Side-chain replacements in a nanobody against a Planctomycetia response regulator

The starting design is a 124-residue nanobody (VHH) with no reliably modelled position on its target, a response regulator from Planctomycetia, possibly one domain of it. Nothing here is measured: structures and binding outcomes alike come from a model.

Target: MTATLPQRDLHILITDDDPNMRAMLREIVEAVGAFKTHLAANGNEACEIAQSETVHLALLDYQMPQLTGMETLQLLRQMQEVLPAILITADATLELVRKAMNAQFYSVIPKPFSKNVVTTTVVRALIRFYGDNVVENPKNGEPPASKPAEPAATTPDKPLQ

Starting nanobody: QVQLQESGGGLVQPGGSLRLSCAASGRTDNLPTMGWFRQAPGKGREFVASILWILGKTDYTDSVKGRFTISRDNAKNTMYLQMNNLKPEDTATYYCARGKTYYPRLDEGEADHWGQGTQVTVSS

This is the structural model for those sequences.
Amino acid sequence: MTATLPQRDLHILITDDDPNMRAMLREIVEAVGAFKTHLAANGNEACEIAQSETVHLALLDYQMPQLTGMETLQLLRQMQEVLPAILITADATLELVRKAMNAQFYSVIPKPFSKNVVTTTVVRALIRFYGDNVVENPKNGEPPASKPAEPAATTPDKPLQ
Amino acid sequence: QVQLQESGGGLVQPGGSLRLSCAASGRTDNLPTMGWFRQAPGKGREFVASILWILGKTDYTDSVKGRFTISRDNAKNTMYLQMNNLKPEDTATYYCARGKTYYPRLDEGEADHWGQGTQVTVSS
């Protein structure tokens, strides 16, 4: 793994009402890089965390008491304008996936999942949304202190959804 | 600090209507769940209706379902309770409340700010 993970503190929120799932996801995420993880058992706890911390990525369970993962993301985005999110759910029907895409989740991971799928998805999300701060240091030509630059516009592949 | 001010109470005949307002001022960005409670003389304060501000999801006590409608105007930071087909048992002091949580139902123990109350009297 020679690609440099982010050099700034990235805060990852993990929300799931199952404490074993929260612990498992934290282990997976922390093995990827030096992130700060925050655990929430429900949407209300997730909102409390987002009121006191800047959250850079949210991993959200869909079925939780009182507030679904989609409702939780709507609340979180009132507190932070930009918050990429990954939905992790045992109920990954076509209908739910379509709803998640309409709610602009970055990805949906069905349960049960492999460690590699979670790791890859998290890394891709972080690069997509914070890439100028996540990619390894460029050799020469360090960019000046500037706003995020337009990414290289020519992708021969289809755009990321 | 948030401040809550109710208005719109009064005396009305059975079957009549009133609209209560609760204006929120001060720290009003990202309002949590807000609601209405009522207290008749000699009785405890009871839940009437609540609204999860950001999502617009509502909840009501059974005795007011179909007669009362809670709503909010985000631009004015004002919550409303439209009360139709009022009955004598609706007579009470009505309080607006702000909660600490983001659930559709506001539990009284989760309310951290209260208005002063407005009297509603339904009498023939």

Residues are numbered sequentially along each chain, not by an antibody scheme. Each step alters the incumbent, the best nanobody so far.

The first step puts valine in place of Ile54 in CDR2 and tryptophan in place of Tyr102 in CDR3. Computed binding goes up, and both carry forward. A defined pose appears, with Val54 against the target's Leu75 and Gln78. Trp102 hydrogen-bonds through its backbone to target Asn44 and lies against Cys47, Gln51, Leu75 and Met79. Its broad ring plausibly suits this largely nonpolar helical patch, though the two replacements share the credit.

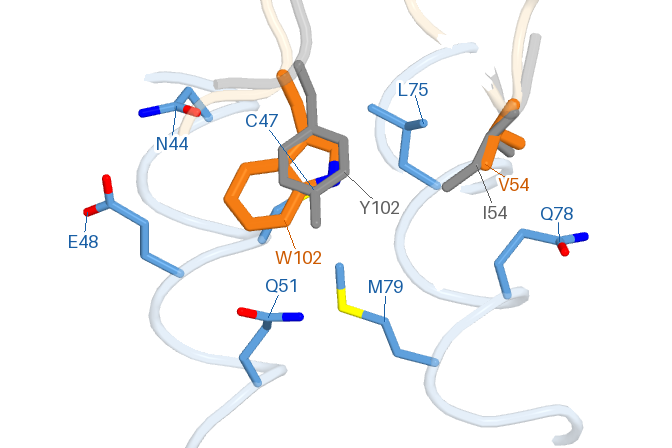
Trp102 and Val54 near target Asn44, Cys47, Leu75, Gln78 and Met79, with old side chains gray, new ones orange and target residues blue. Each close-up shows one of several predicted models, with close polar atoms joined by dashes; the discussion ignores those that don't recur across predictions.

Glutamine in place of Asn30 in CDR1, with asparagine in place of Val54, comes out behind in the prediction. Position 30 only grazes the target either way. Asn54 keeps target Gln78 but loses Leu75, which the binder's Leu52 now meets. A polar amide may be a poorer partner for leucine.

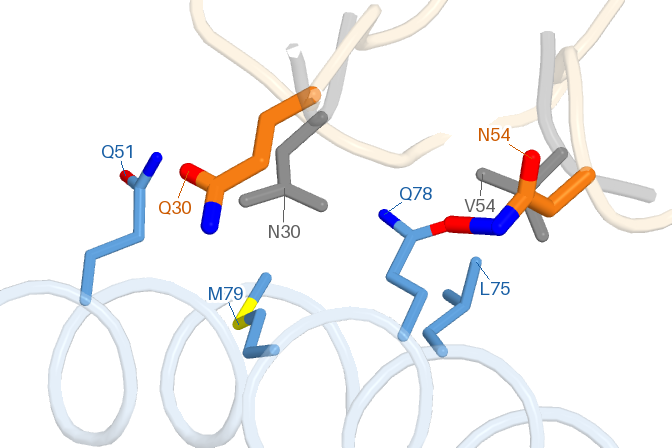
Asn54 and Gln30 with target Gln51, Leu75, Gln78 and Met79.

Next come isoleucine in place of Val54 and glycine in place of Thr101 in CDR3. The pair scores below the incumbent. Ile54 keeps valine's partners, while Gly101 nearly loses target Asn44, and the binder's Pro104 settles against target Gln66 and Leu67. Glycine may loosen the loop, or isoleucine may fit less well.

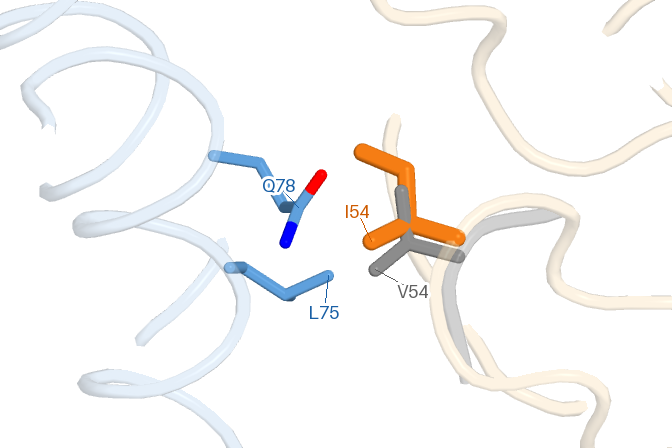
Isoleucine at 54 beside target Leu75 and Gln78.

With asparagine in place of Thr101 and glutamate in place of Pro104, the nanobody is far less likely to bind, by the model. No dependable pose remains. Thr101 had rested on target Asn44, while Pro104 had no regular partner; proline's rigid ring might matter for loop shape instead.

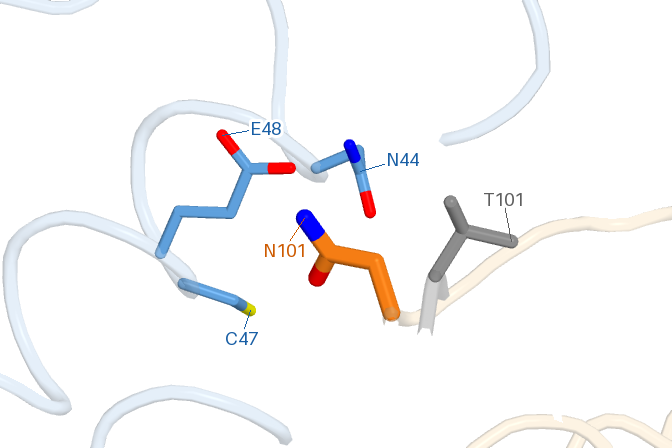
Asparagine at 101, overlaid on the earlier pose, with target Asn44, Cys47 and Glu48.

Tyrosine in place of Pro32 in CDR1, together with phenylalanine in place of Trp102, is predicted to be harmful. The pose becomes uncertain. Phenylalanine offers less surface for the target's patch around Cys47, Leu75 and Met79, but losing Pro32, which made no consistent contact, could also reshape CDR1.

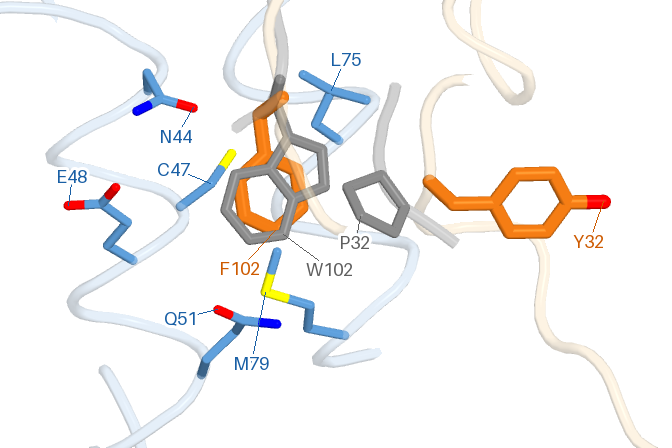
Phe102 and Tyr32, shown with target Asn44, Cys47, Gln51, Leu75 and Met79.

Aspartate in place of Trp102, alone, sends computed binding sharply down. The model can no longer place the nanobody with confidence. A short, charged side chain presumably cannot cover the nonpolar surface that tryptophan did, and it may be repelled by the target's nearby Glu48.

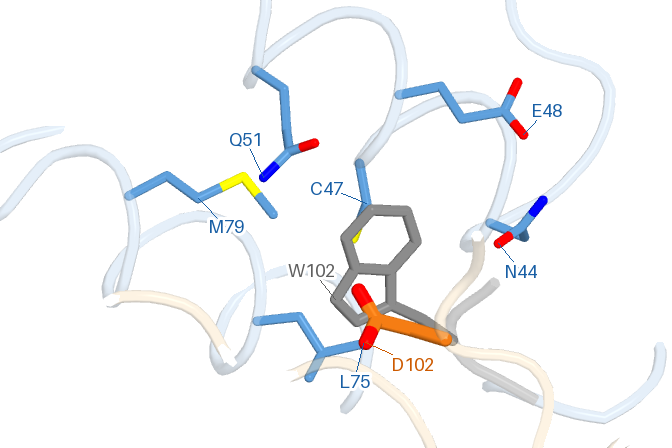
Aspartate at 102, overlaid on the earlier pose, among target Cys47, Glu48, Leu75 and Met79.

Phenylalanine in place of Tyr103 in CDR3 comes out ahead in the prediction and joins the incumbent. The ring keeps target Asn44 and Gln66 and adds Asn42 and Leu67. The binder's Leu52 reaches target Leu75, and its Thr101 trades packing for a hydrogen bond with Asn44. Shedding the hydroxyl may let the ring settle closer.

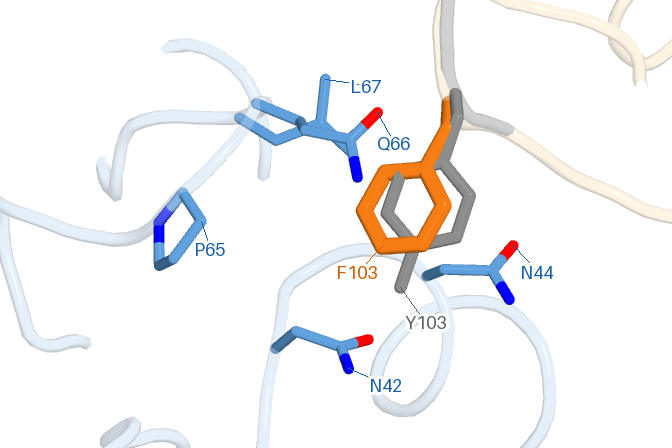
Phenylalanine at 103, with the old binder overlaid on the new pose, near target Asn42, Asn44, Gln66 and Leu67.

The next step has valine in place of both Leu52 in CDR2 and Phe103. It scores above the incumbent, and both valines stay. Val52 only brushes target Leu75, Val103 retains just Asn44 and Gln66, and the binder's Thr101 reverts from hydrogen bonding to packing. These thinner contacts do not explain the gain, though an aromatic ring at 103 appears dispensable.

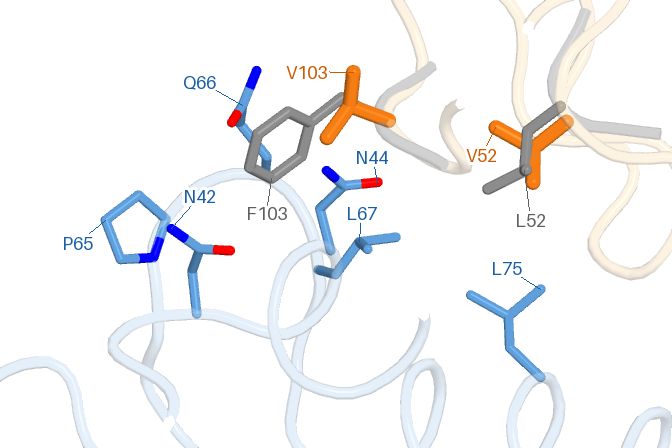
Val103 and Val52 with target Asn42, Asn44, Gln66, Leu67 and Leu75.

Asparagine in place of Val54, now with methionine in place of Leu55, falls far behind in the prediction. The pose is no longer well defined. Leu55 had lain along the target's Glu71, Gln74 and Leu75, so a polar residue beside a more flexible one may undo CDR2's nonpolar grip on that helix.

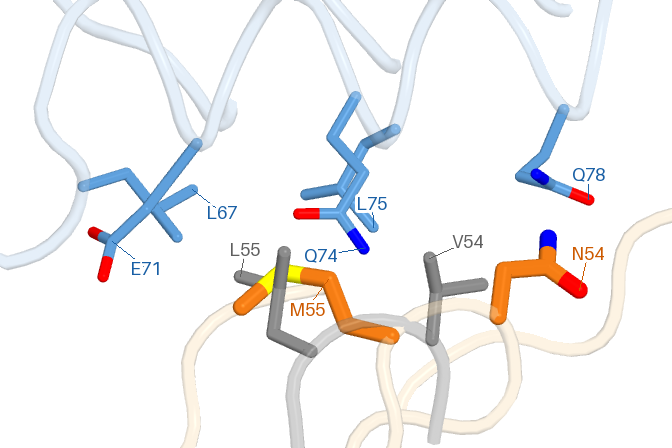
Met55 and Asn54 near target Glu71, Gln74, Leu75 and Gln78.

Isoleucine in place of Leu55 is predicted to be harmless, with no clear gain, so leucine stays. Ile55 meets the same target Glu71, Gln74 and Leu75, and the binder's Pro104 picks up target Leu67. Either branched isomer seems to fit.

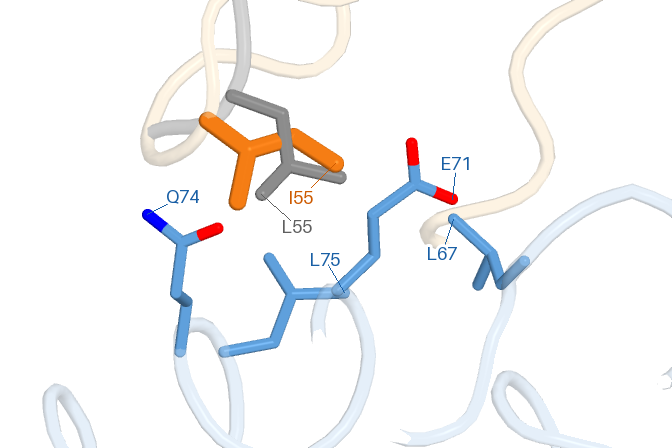
Isoleucine at 55 with target Leu67, Glu71, Gln74 and Leu75.

Serine in place of Thr101 and lysine in place of Pro104 together drive computed binding far down. Ser101 hardly reaches target Asn44, and Lys104 loses proline's faint touch on target Gln66. Such small contact changes do not account for so large a drop.

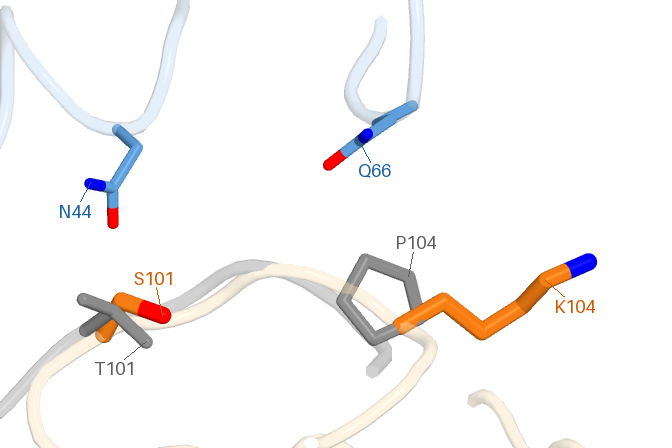
Ser101 and Lys104 with target Asn44 and Gln66.

Serine in place of Thr101, by itself, scores level with the incumbent, which stands. Contact with target Asn44 fades again; the binder's Val103 leaves target Gln66 and its Pro104 gains Leu67. Since serine is tolerated, the previous drop points to lysine at 104, perhaps because proline holds CDR3 in shape.

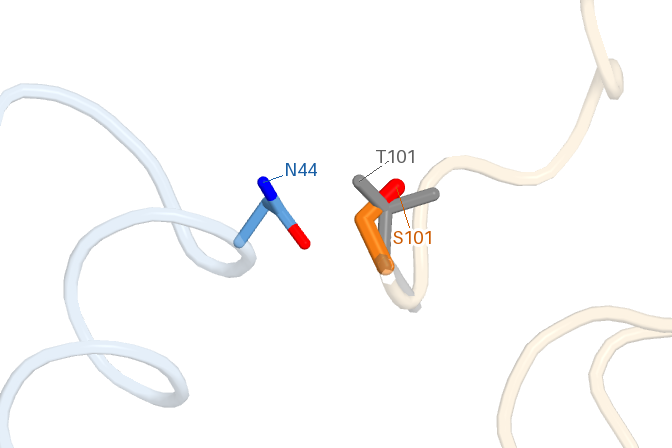
Serine at 101 beside target Asn44.

Threonine in place of Val54 plus alanine in place of Val103 makes the nanobody less likely to bind, by the model. Thr54 keeps valine's partners and adds a hydrogen bond to target Gln78, which the binder's Asn30 also reaches. Ala103 gives up packing on target Asn44 and Gln66 for a backbone hydrogen bond to Asn44. The binder's Thr101 slips off Asn44 as its Pro104 gains target Leu67. The new hydrogen bonds apparently do not repay the lost nonpolar surface.

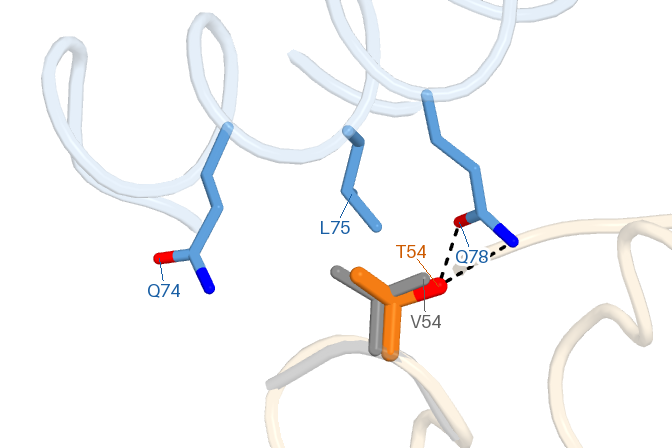
Threonine at 54 with target Gln74, Leu75 and Gln78.

With tyrosine in place of Thr101, computed binding goes down. Tyr101 keeps target Asn44 and extends to Glu48, but the binder's Trp102 loses its own contact with Glu48. The bulky ring may be crowding its neighbor.

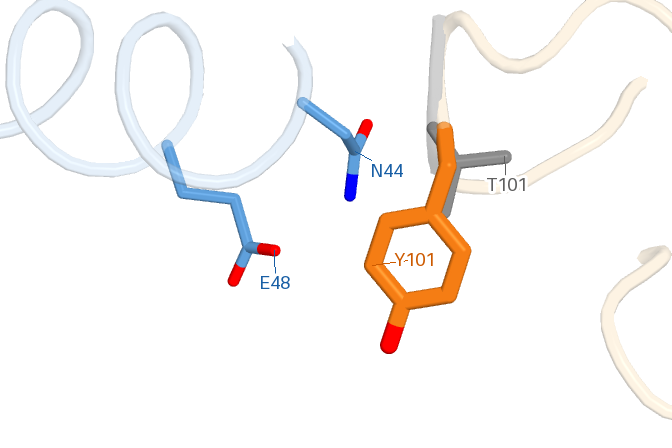
Tyrosine at 101 with target Asn44 and Glu48.

Tyrosine in place of Trp102, restoring the starting residue, scores below the incumbent. It retains the backbone hydrogen bond to target Asn44 and still covers Cys47, Leu75 and Met79, but loses Glu48 and swaps packing on Gln51 for a hydrogen bond. This single replacement suggests that tryptophan's larger surface is worth more than the hydroxyl.

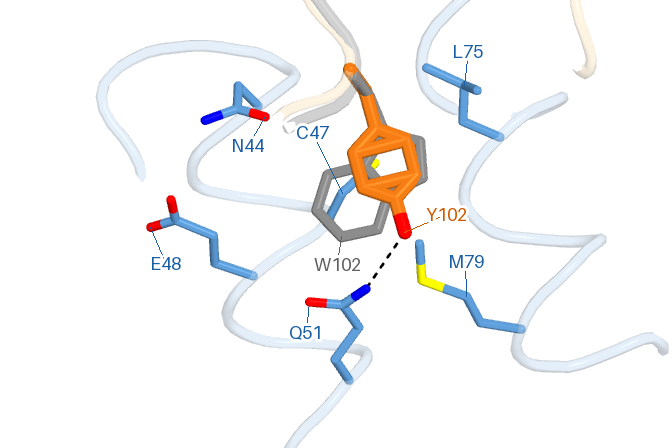
Tyrosine at 102 among target Asn44, Cys47, Glu48, Gln51, Leu75 and Met79.

Lysine in place of Asn30 with glycine in place of Lys57 in CDR2 is predicted to be very harmful. No convincing pose survives. Asn30 was marginal, whereas Lys57 lay against target Glu71, formed a salt bridge with it and hydrogen-bonded to the backbone of Gln66. Losing those links is the likelier cause, though it is not isolated.

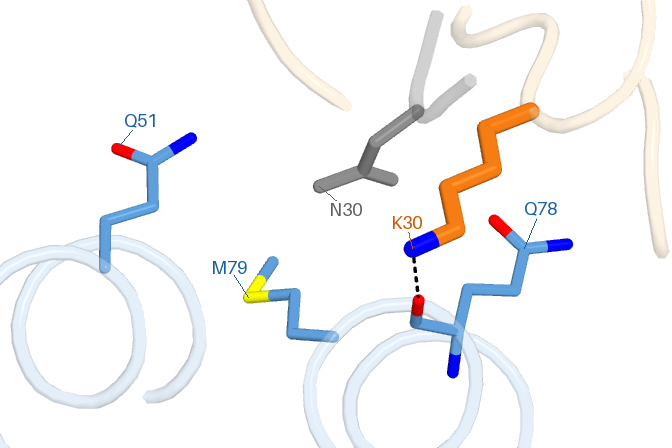
Lysine at 30 near target Gln51, Gln78 and Met79.

Phenylalanine in place of Leu55 and isoleucine in place of Val103 come out far behind in the prediction. The placement again becomes unreliable. Both enlarge residues already touching the target, at Glu71, Gln74 and Leu75 and at Asn44 and Gln66 respectively. Position 103 has accepted phenylalanine, so crowding at 55 is the more natural suspect, although isoleucine's shape could matter too.

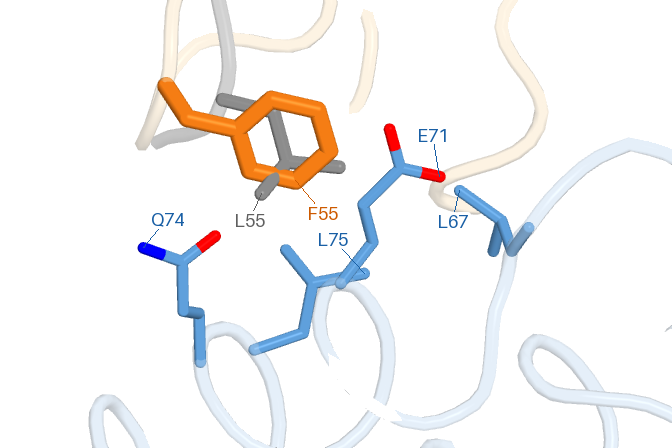
Phenylalanine at 55 with target Leu67, Glu71, Gln74 and Leu75.

The best design overall carries Val52, Val54, Trp102 and Val103. It is far ahead of the start in predicted binding, with an interface modelled at moderate confidence.

Final nanobody: QVQLQESGGGLVQPGGSLRLSCAASGRTDNLPTMGWFRQAPGKGREFVASIVWVLGKTDYTDSVKGRFTISRDNAKNTMYLQMNNLKPEDTATYYCARGKTWVPRLDEGEADHWGQGTQVTVSS

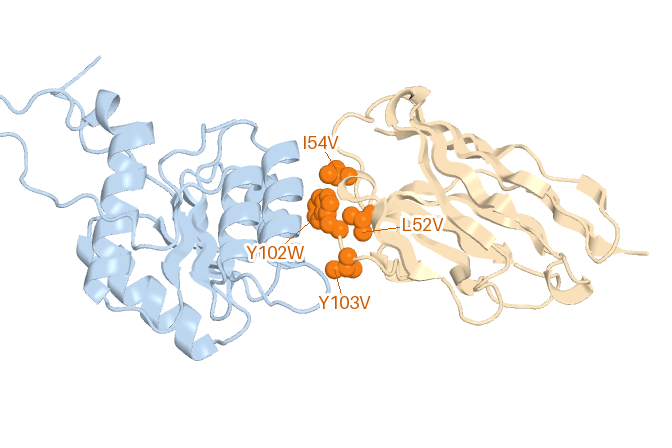
The final complex, with the target pale blue, the binder pale orange and side chains that differ from the start as orange spheres.

Against this target, the predictions favor a broad aromatic at binder position 102, with tryptophan the best tried, covering target Cys47, Glu48, Gln51, Leu75 and Met79 while its backbone bonds to Asn44. Beside it they favor a small threonine or serine at 101, a nonpolar residue such as valine at 103 against target Asn44 and Gln66, and proline at 104. In CDR2 they favor valine at 54 and leucine or isoleucine at 55 along the target's Leu75 helix, with lysine at 57 opposite target Glu71. Valine at 52 comes with a gain but contributes little direct contact.

The predictions disfavor smaller or charged residues at 102 and tyrosine at 101. On evidence from paired replacements, they also disfavor polar residues at 54, methionine or phenylalanine at 55, glycine at 57 and charged residues in place of Pro104. Extra contacts or hydrogen bonds alone do not reliably raise computed binding here.